# A nanobody against a histidine phosphatase family protein

The starting design is a nanobody (VHH) modelled against a histidine phosphatase family protein from a Saprospiraceae bacterium.

Target sequence: MQKLIFVVRHAKSSWESPLKDLDRPLNDRGIRTAPIMAALFKDLILGPTLVISSPANRAFSTAKVFHAECQLEEPIKVVNDLYFGDEESYLESIRKVADKFRTVALFGHNPKVEDFSARVVNGYTGNVPTCAIMSFISEVNEWKEVDWSTIQYNKHYFPKELE

Starting nanobody: QVQLVESGGGLVQAGGSLRLSCAASGSTFSDLDIGWYRQAPGKQRDFLAVIDVDGYTEYADSVKGRFTISRDNAKNTAYLQMNSLKVEDTAVYYCAAQLPYGPDEFYWGQGTQVTVSS

This is the structural model for those sequences.
């Protein structure tokens, strides 16, 4: 069965100090961009959808906008290793998704989003800008069967390319 | 890796102006968000201004209206124009950059001293 996987880099964040990195909020540009990308994302998802986010304010704030735009019933799941781990942590989070969901979206950070993309697309060297949506497909019966070899790149959606 | 080199610091009288430069190398400059921080003796490093790849700017309230950040992608350089300088602006000024691809972390220059005399 086709499962949809989205990996989203958080929207632009503020440089205002002395905030801890985890607490850095979206800046005004990020606040404007996130709803635009969320409206696009609403048209891309299929079936029951789970949103997973890093604990960082900038990632969770981006995820909240997408979650609200899609009017999802399932609460956002926070996974610490989307911030503290590596791209393997993104795969492990995908493998733990309940089989009632058809779509999963993970909100995280570079370089992990770029590294995830590079694991799926051999030799991927493209930039993944803030608030980019990276779209993947996996043809498996259960989420626990998802592996690097089962994930196929579908498409990317970058804020600047929509203008 | 990104390397940042600040220049343009020095001694200036209160009410005067300075223009700091930040030259970047080791990455495509037009892909960088670039900004400025400063650190006075015994104090924490404070945010001043940032300019993103599209020219969007953000300023700390303490310098809004006096400082202007800009970029020249052809010269791989960002600038901080500092007007109406005050003695309390005396600090080491640091250029910072964030890569759009690769680690979601800041790169720092070595700093340039600005001293404002009364």
């Amino acid at each position: 069965m086709q499962k949809l996987i989205f990996v989203v880099r958080h929207a632009k964040s503020s440089w205002e100090s002395p905030l801890k990195d985890l607490d850095r909020p979206l800046n005004d540009r990020g606040i404007r961009t996130a709803p635009i990308m969320a409206a696009l994302f609403k048209d891309l998802i299929l079936g029951p959808t789970l949103v997973i986010s890093s604990p960082a304010n900038r990632a969770f704030s981006t995820a909240k906008v997408f979650h609200a735009e899609c009017q999802l019933e399932e609460p956002i799941k926070v996974v610490n290793d989307l911030y503290f781990g590596d791209e393997e942590s993104y795969l492990e989070s995908i493998r733990k998704v309940a089989d009632k969901f058809r779509t999963v979206a993970l909100f995280g950070h570079n370089p992990k989003v770029e590294d995830f993309s590079a694991r799926v697309v051999n030799g991927y060297t493209g930039n993944v800008p803030t608030c980019a949506i990276m779209s993947f497909i996996s043809e498996v019966n259960e989420w626990k069967e998802v592996d690097w070899s089962t994930i196929q790149y579908n498409k990317h959606y970058f804020p600047k390319e929509l203008e | 890796q990104v390397q940042l080199v600040e220049s343009g610091g020095g001694l200036v009288q209160a009410g005067g102006s300075l223009r700091l430069s930040c030259a970047a190398s080791g990455s495509t400059f037009s892909d960088l968000d670039i900004g400025w921080y400063r650190q006075a003796p015994g104090k924490q490093r404070d945010f001043l201004a940032v300019i993103d790849v599209d020219g969007y700017t953000e300023y700390a309230d303490s310098v809004k209206g006096r400082f202007t950040i800009s970029r020249d992608n052809a010269k791989n350089t960002a600038y901080l124009q500092m007007n109406s300088l005050k003695v309390e602006d005396t600090a080491v000024y640091y250029c910072a950059a964030q890569l759009p691809y690769g680690p979601d972390e800041f790169y720092w220059g070595q700093g340039t001293q600005v001293t404002v005399s009364s």

Numbering runs sequentially along each chain and follows no antibody scheme. The binder surrounds target W15 with D33 from CDR1, framework residues Y37 and F47, V50 from CDR2, and Q98 and F106 from CDR3. Its aspartates meet basic side chains: D33 pairs with target K12, D52 with target R29, D54 with target R29 and K160, and D104 with target R9 and R58.

All structures here, and all gains or losses in binding, are computed predictions that no experiment has checked. Each trial builds on the best design so far, called the current lead, and is compared with it.

## CDR1 and the neighbouring loops

Trial 1 makes the CDR1 change I34M, and the modelled interaction gets stronger. Isoleucine and methionine both only graze target W15, and binder D52 stops resting against target K12, so the contacts do not explain the gain. I34M is carried forward.

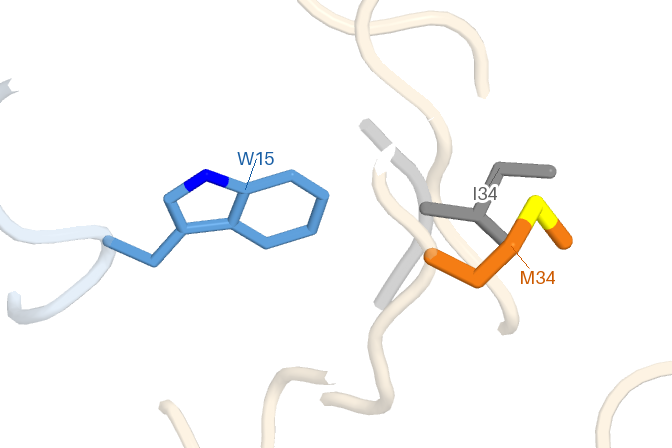
I34M beside target W15, with the old side chain in gray, the new one in orange and the target residue in blue. These views use one predicted model apiece and draw its polar contacts as dashes; the description keeps to bonds found in a majority of the models.

Trial 2 combines Y56F in CDR2 with P100V in CDR3, and the modelled interface improves. Without its hydroxyl, position 56 gives up a hydrogen bond to target D28 but still lies against target R29. Valine keeps proline's backbone hydrogen bond to target R9. Binder D52 returns to target K12, and binder Y101 now reaches target V128 and P129. Replacing a rigid proline may let CDR3 settle better, though neither change is tested alone. Both join the current lead.

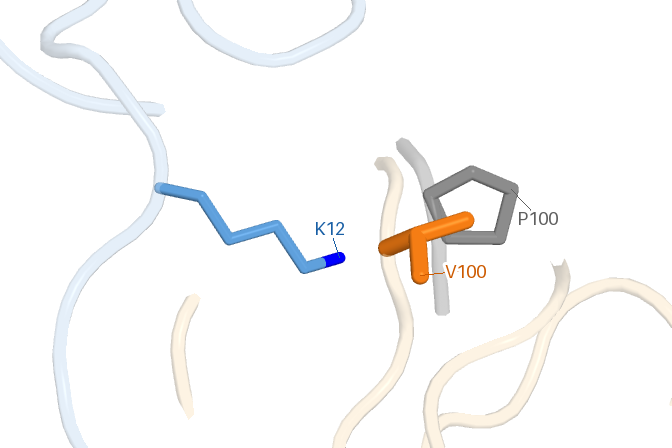
P100V, shown with target K12.

Trial 3 makes T28S in CDR1, and predicted binding stays about the same. Neither side chain has a lasting contact with the target, so the lost methyl group probably matters little. The current lead keeps T28.

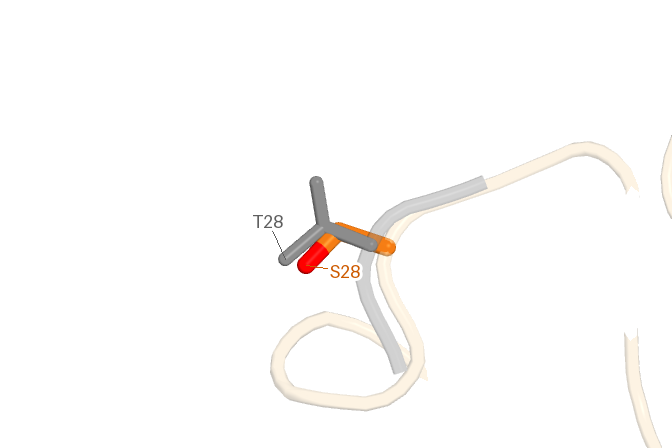
T28S, with no target residue near enough to draw.

## CDR3 and its partners in CDR1 and CDR2

Trial 4 pairs Y101F with D104Y, both in CDR3, and the result is expected to be a much weaker binder. F101 still touches target N127 but leaves V128 and P129. Position 104 trades a salt bridge with target R58 for a glancing contact with target N110, and binder G102 loses its backbone hydrogen bond to target E114. A bulky ring at 104 may displace the loop, but this trial cannot separate the two changes.

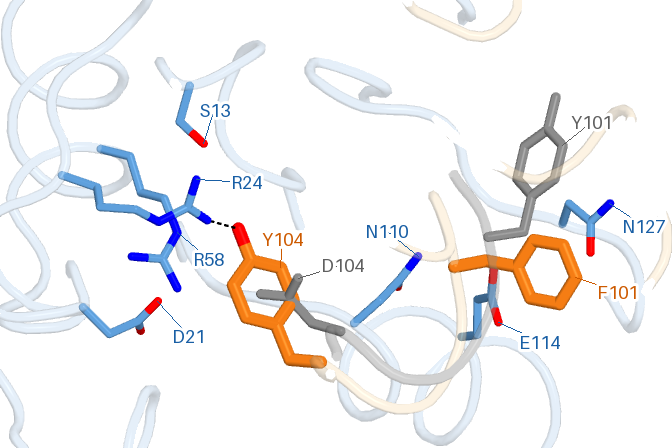
D104Y and Y101F among target S13, D21, R24, R58, N110, E114 and N127.

With G35E in CDR1 and Y101W in CDR3, trial 5 sees the modelled interface deteriorate sharply. In the current lead, G35 just brushes target W15, while Y101 lies on target N127, V128 and P129. The variant cannot be placed reliably, so its contacts are unknown. Both changes add bulk, and either could cause crowding.

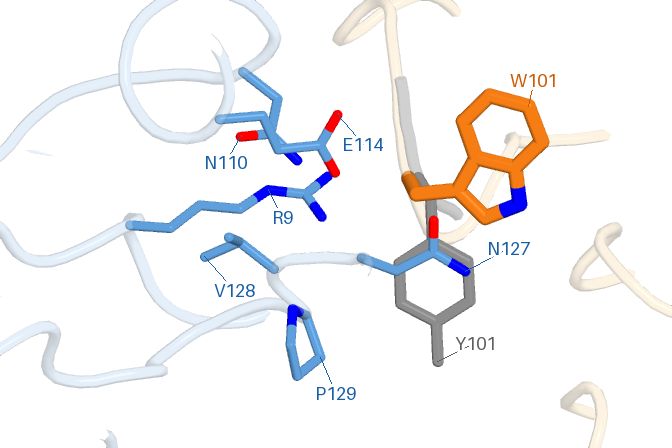
Y101W with target R9, N110, E114, N127, V128 and P129.

Trial 6 makes D54E in CDR2 together with Y101F, which is expected to hurt. E54 keeps the salt bridges to target R29 and K160 and adds packing against K160, while F101 stays on target N127, V128 and P129. These contacts give no clear reason for the decline. They do show that a ring at 101 can reach this patch without a hydroxyl.

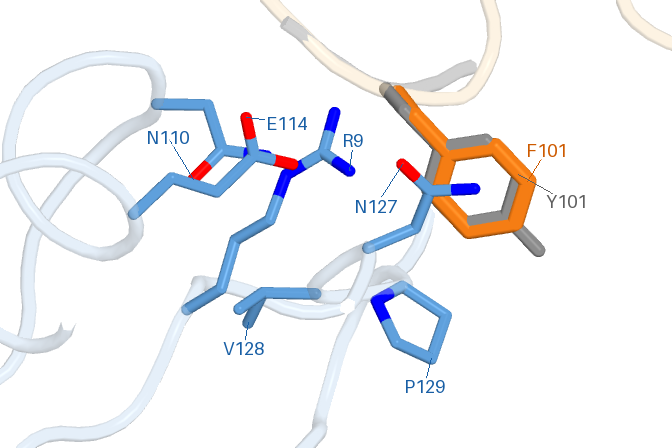
Y101F with target R9, N110, E114, N127, V128 and P129.

Trial 7 brings G102R and D104A into CDR3, and the variant is expected to be a stronger binder. Where glycine offers a backbone hydrogen bond to target E114, arginine lies along target P111 and forms salt bridges with E114 and D115, a plausible match for this acidic stretch of helix. A104 gives up the salt bridge to target R58 and has no steady partner, so that bridge appears dispensable here.

Elsewhere, binder D54 gains packing against target K160, binder E58 hydrogen-bonds to the backbone of target W15, and the backbone of binder Y101 bonds to target N110. The credit belongs to the pair of changes, and both enter the current lead.

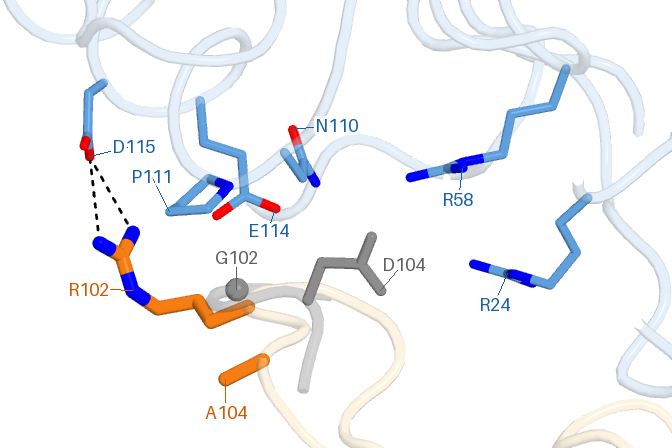
G102R and D104A with target R24, R58, N110, P111, E114 and D115.

Trial 8 changes the residue between them, P103Y, and the modelled interaction gets much weaker. Proline sits against target N110, whereas tyrosine only skims target P111. Packing is also lost between binder R102 and target P111, and between binder D52 and target K12. The compact, rigid proline probably holds the loop in a shape that presents its neighbours well.

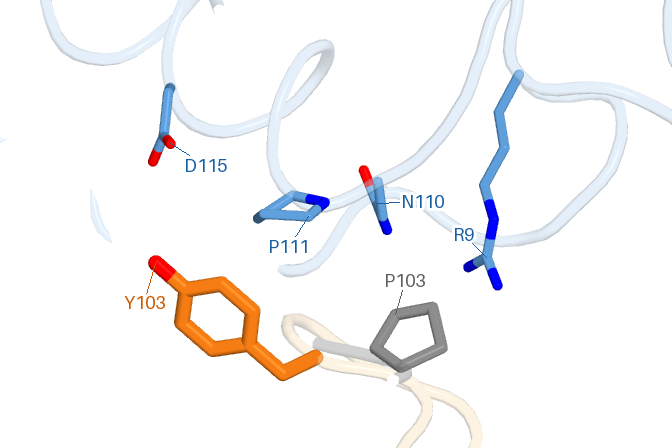
P103Y with target R9, N110, P111 and D115.

## Around target W15 and R29

Trial 9 makes F106I in CDR3, a change expected to hurt greatly. F106 is among the residues enclosing target W15, and with isoleucine there no dependable binding arrangement emerges. A shorter, branched side chain probably cannot replace the broad ring against tryptophan, even though both are hydrophobic.

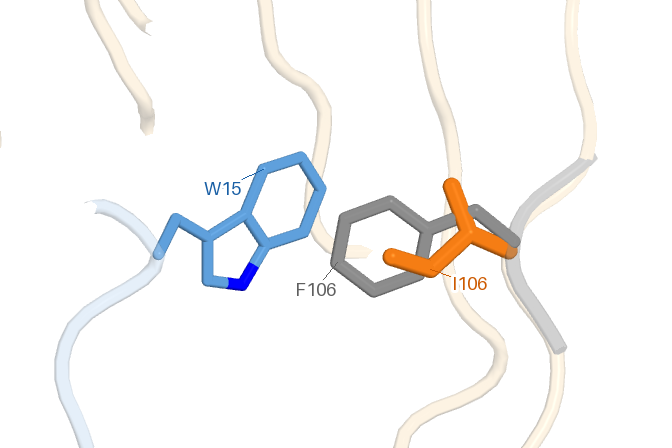
F106I beside target W15, with the variant laid onto the earlier design's pose.

Trial 10 joins E58L in CDR2 to P103V in CDR3, and the modelled interface deteriorates severely. E58 lies near the like charge of target E16, but it also hydrogen-bonds to target S14 and the W15 backbone, which a leucine side chain cannot do. P103V removes the proline that meets target N110. The variant's position on the target is uncertain, and either loss could be responsible.

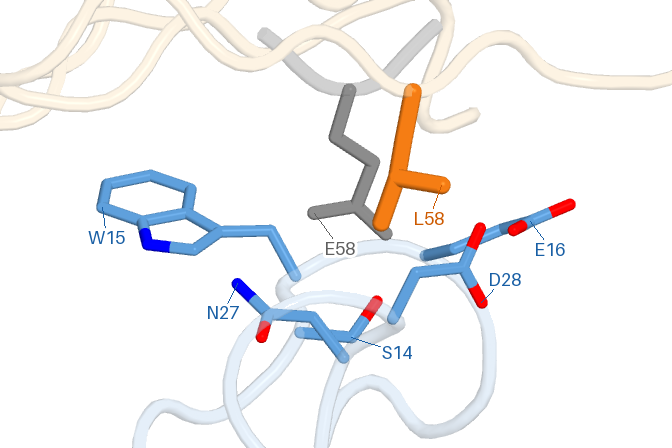
E58L with target S14, W15, E16, N27 and D28.

After the CDR2 change D52F in trial 11, the nanobody is expected to be a far weaker binder. D52 rests against target K12 and forms a salt bridge with target R29. The variant yields no trustworthy complex, plausibly because a large neutral ring fits poorly between these positive side chains and cannot balance their charge.

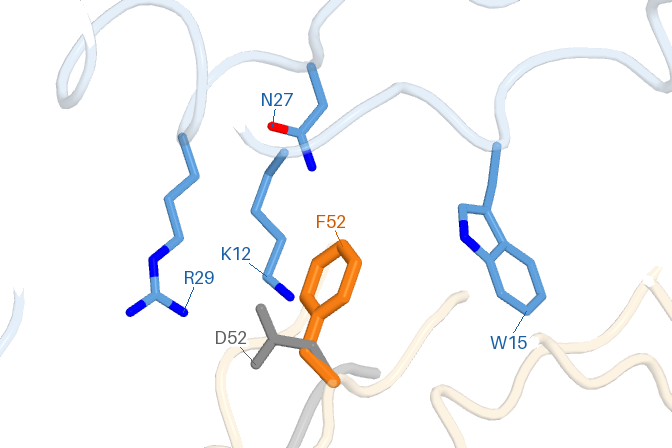
D52F with target K12, W15, N27 and R29.

Trial 12 combines V50Y in CDR2 with Y101I in CDR3, and the modelled interaction becomes far weaker. V50 adjoins target W15, and Y101 covers target N127, V128 and P129. With no reliable placement of the variant, the cause stays open: tyrosine may crowd W15, isoleucine may cover less surface than the ring it replaces, or both.

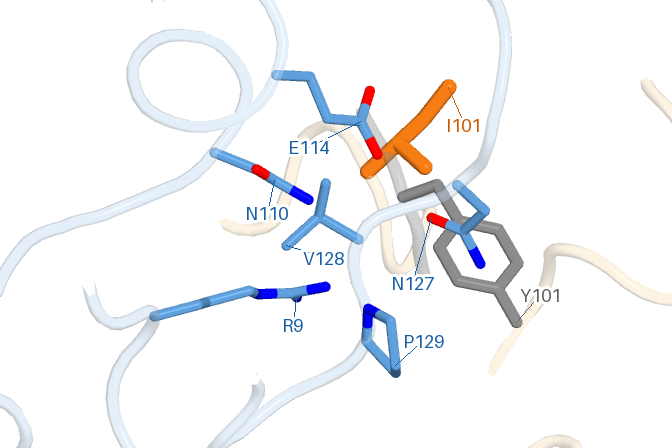
Y101I with target R9, N110, E114, N127, V128 and P129.

Trial 13 makes F56Y in CDR2 and R102P in CDR3, which together are expected to hurt badly. The first restores the starting tyrosine beside target R29. The second removes the charge that pairs with target E114 and D115, and it constrains the backbone. R102P is chemically the likelier cause, but it is not tested alone, and the variant's contacts cannot be read with confidence.

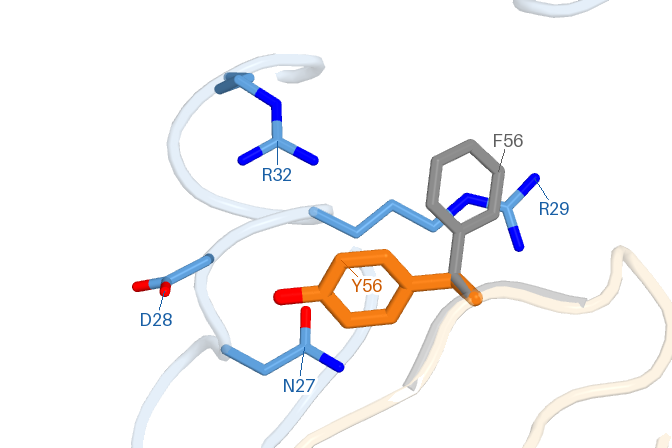
F56Y with target N27, D28, R29 and R32, the variant laid onto the earlier design's pose.

Trial 14 makes D54E on its own, and the modelled interaction gets weaker. Glutamate preserves the packing and salt bridges with target R29 and K160, but nearby binder D52 no longer lies against target K12. The extra methylene may shift CDR2 out of its preferred fit. This suggests that D54E also contributes to the decline in trial 6.

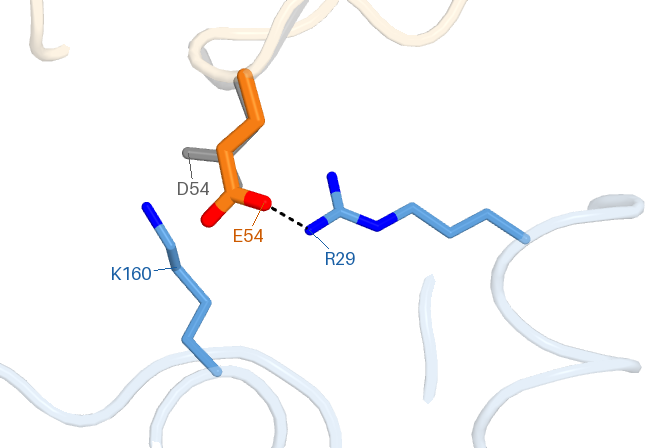
D54E with target R29 and K160.

In trial 15 the change is V50M, and the modelled interface deteriorates greatly. Methionine still meets target W15, yet binder D52 loses its packing against target K12, as does binder P103 against target N110. The longer side chain may push the partners out of register, which would also fit the result with V50Y.

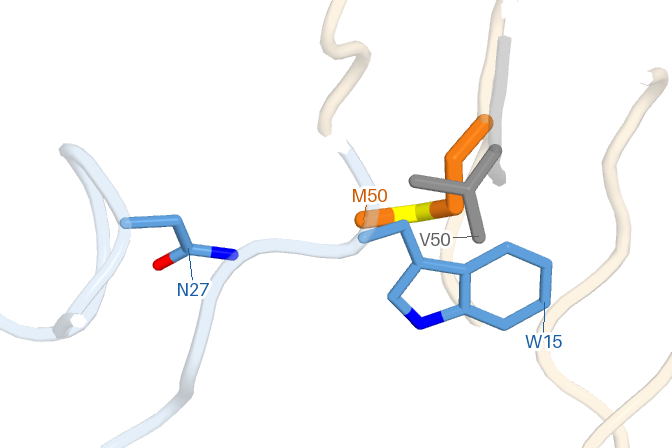
V50M with target W15 and N27.

Trial 16 pairs D33E in CDR1 with D54Y in CDR2, giving what is expected to be a much weaker binder. D33 pairs with target K12 and touches W15, while D54 pairs with target R29 and K160. One change lengthens an acid and the other replaces an acid with a neutral ring. Either could upset this charge network, but the modelled complex is too uncertain to tell.

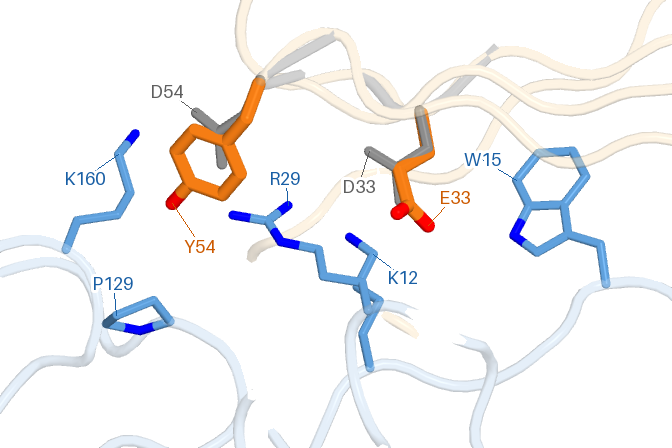
D54Y and D33E with target K12, W15, R29, P129 and K160, the variant laid onto the earlier design's pose.

## The whole interface

The best design overall is the one from trial 7, carrying I34M, Y56F, P100V, G102R and D104A. It is expected to be a much stronger binder than the starting nanobody, and its interface is predicted with confidence.

Final nanobody: QVQLVESGGGLVQAGGSLRLSCAASGSTFSDLDMGWYRQAPGKQRDFLAVIDVDGFTEYADSVKGRFTISRDNAKNTAYLQMNSLKVEDTAVYYCAAQLVYRPAEFYWGQGTQVTVSS

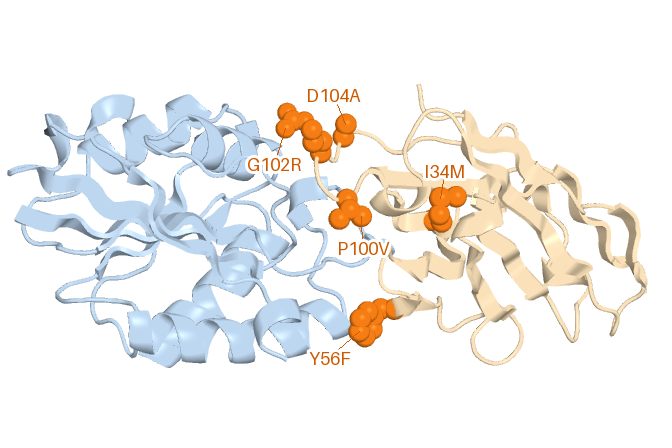
The final complex, with the target in pale blue, the binder in pale orange and the side chains that differ from the start as orange spheres.

The predictions favor a close fit around target W15, supplied by binder D33, Y37, F47, V50, Q98 and F106. Position 50 does best with the small valine and position 106 with an aromatic ring. Methionine is preferred to isoleucine at 34, for reasons the contacts do not reveal.

Facing target K12, R29 and K160, the models favor short acids at binder positions 52 and 54, and probably 33, with F56 lying against R29. Binder E58 supplies hydrogen bonds to target S14 and the W15 backbone, though its replacement is tested only in a pair.

In CDR3, the favored combination has V100 bonding through its backbone to target R9, Y101 covering target N127 to P129, a positive R102 facing target E114 and D115, P103 against target N110, and a small alanine at 104. Much of this evidence comes from paired changes.

The predictions argue against added bulk at binder positions 50 and 103, against replacing the interface aspartates with aromatic rings, and against lengthening D54 even when its charge is kept.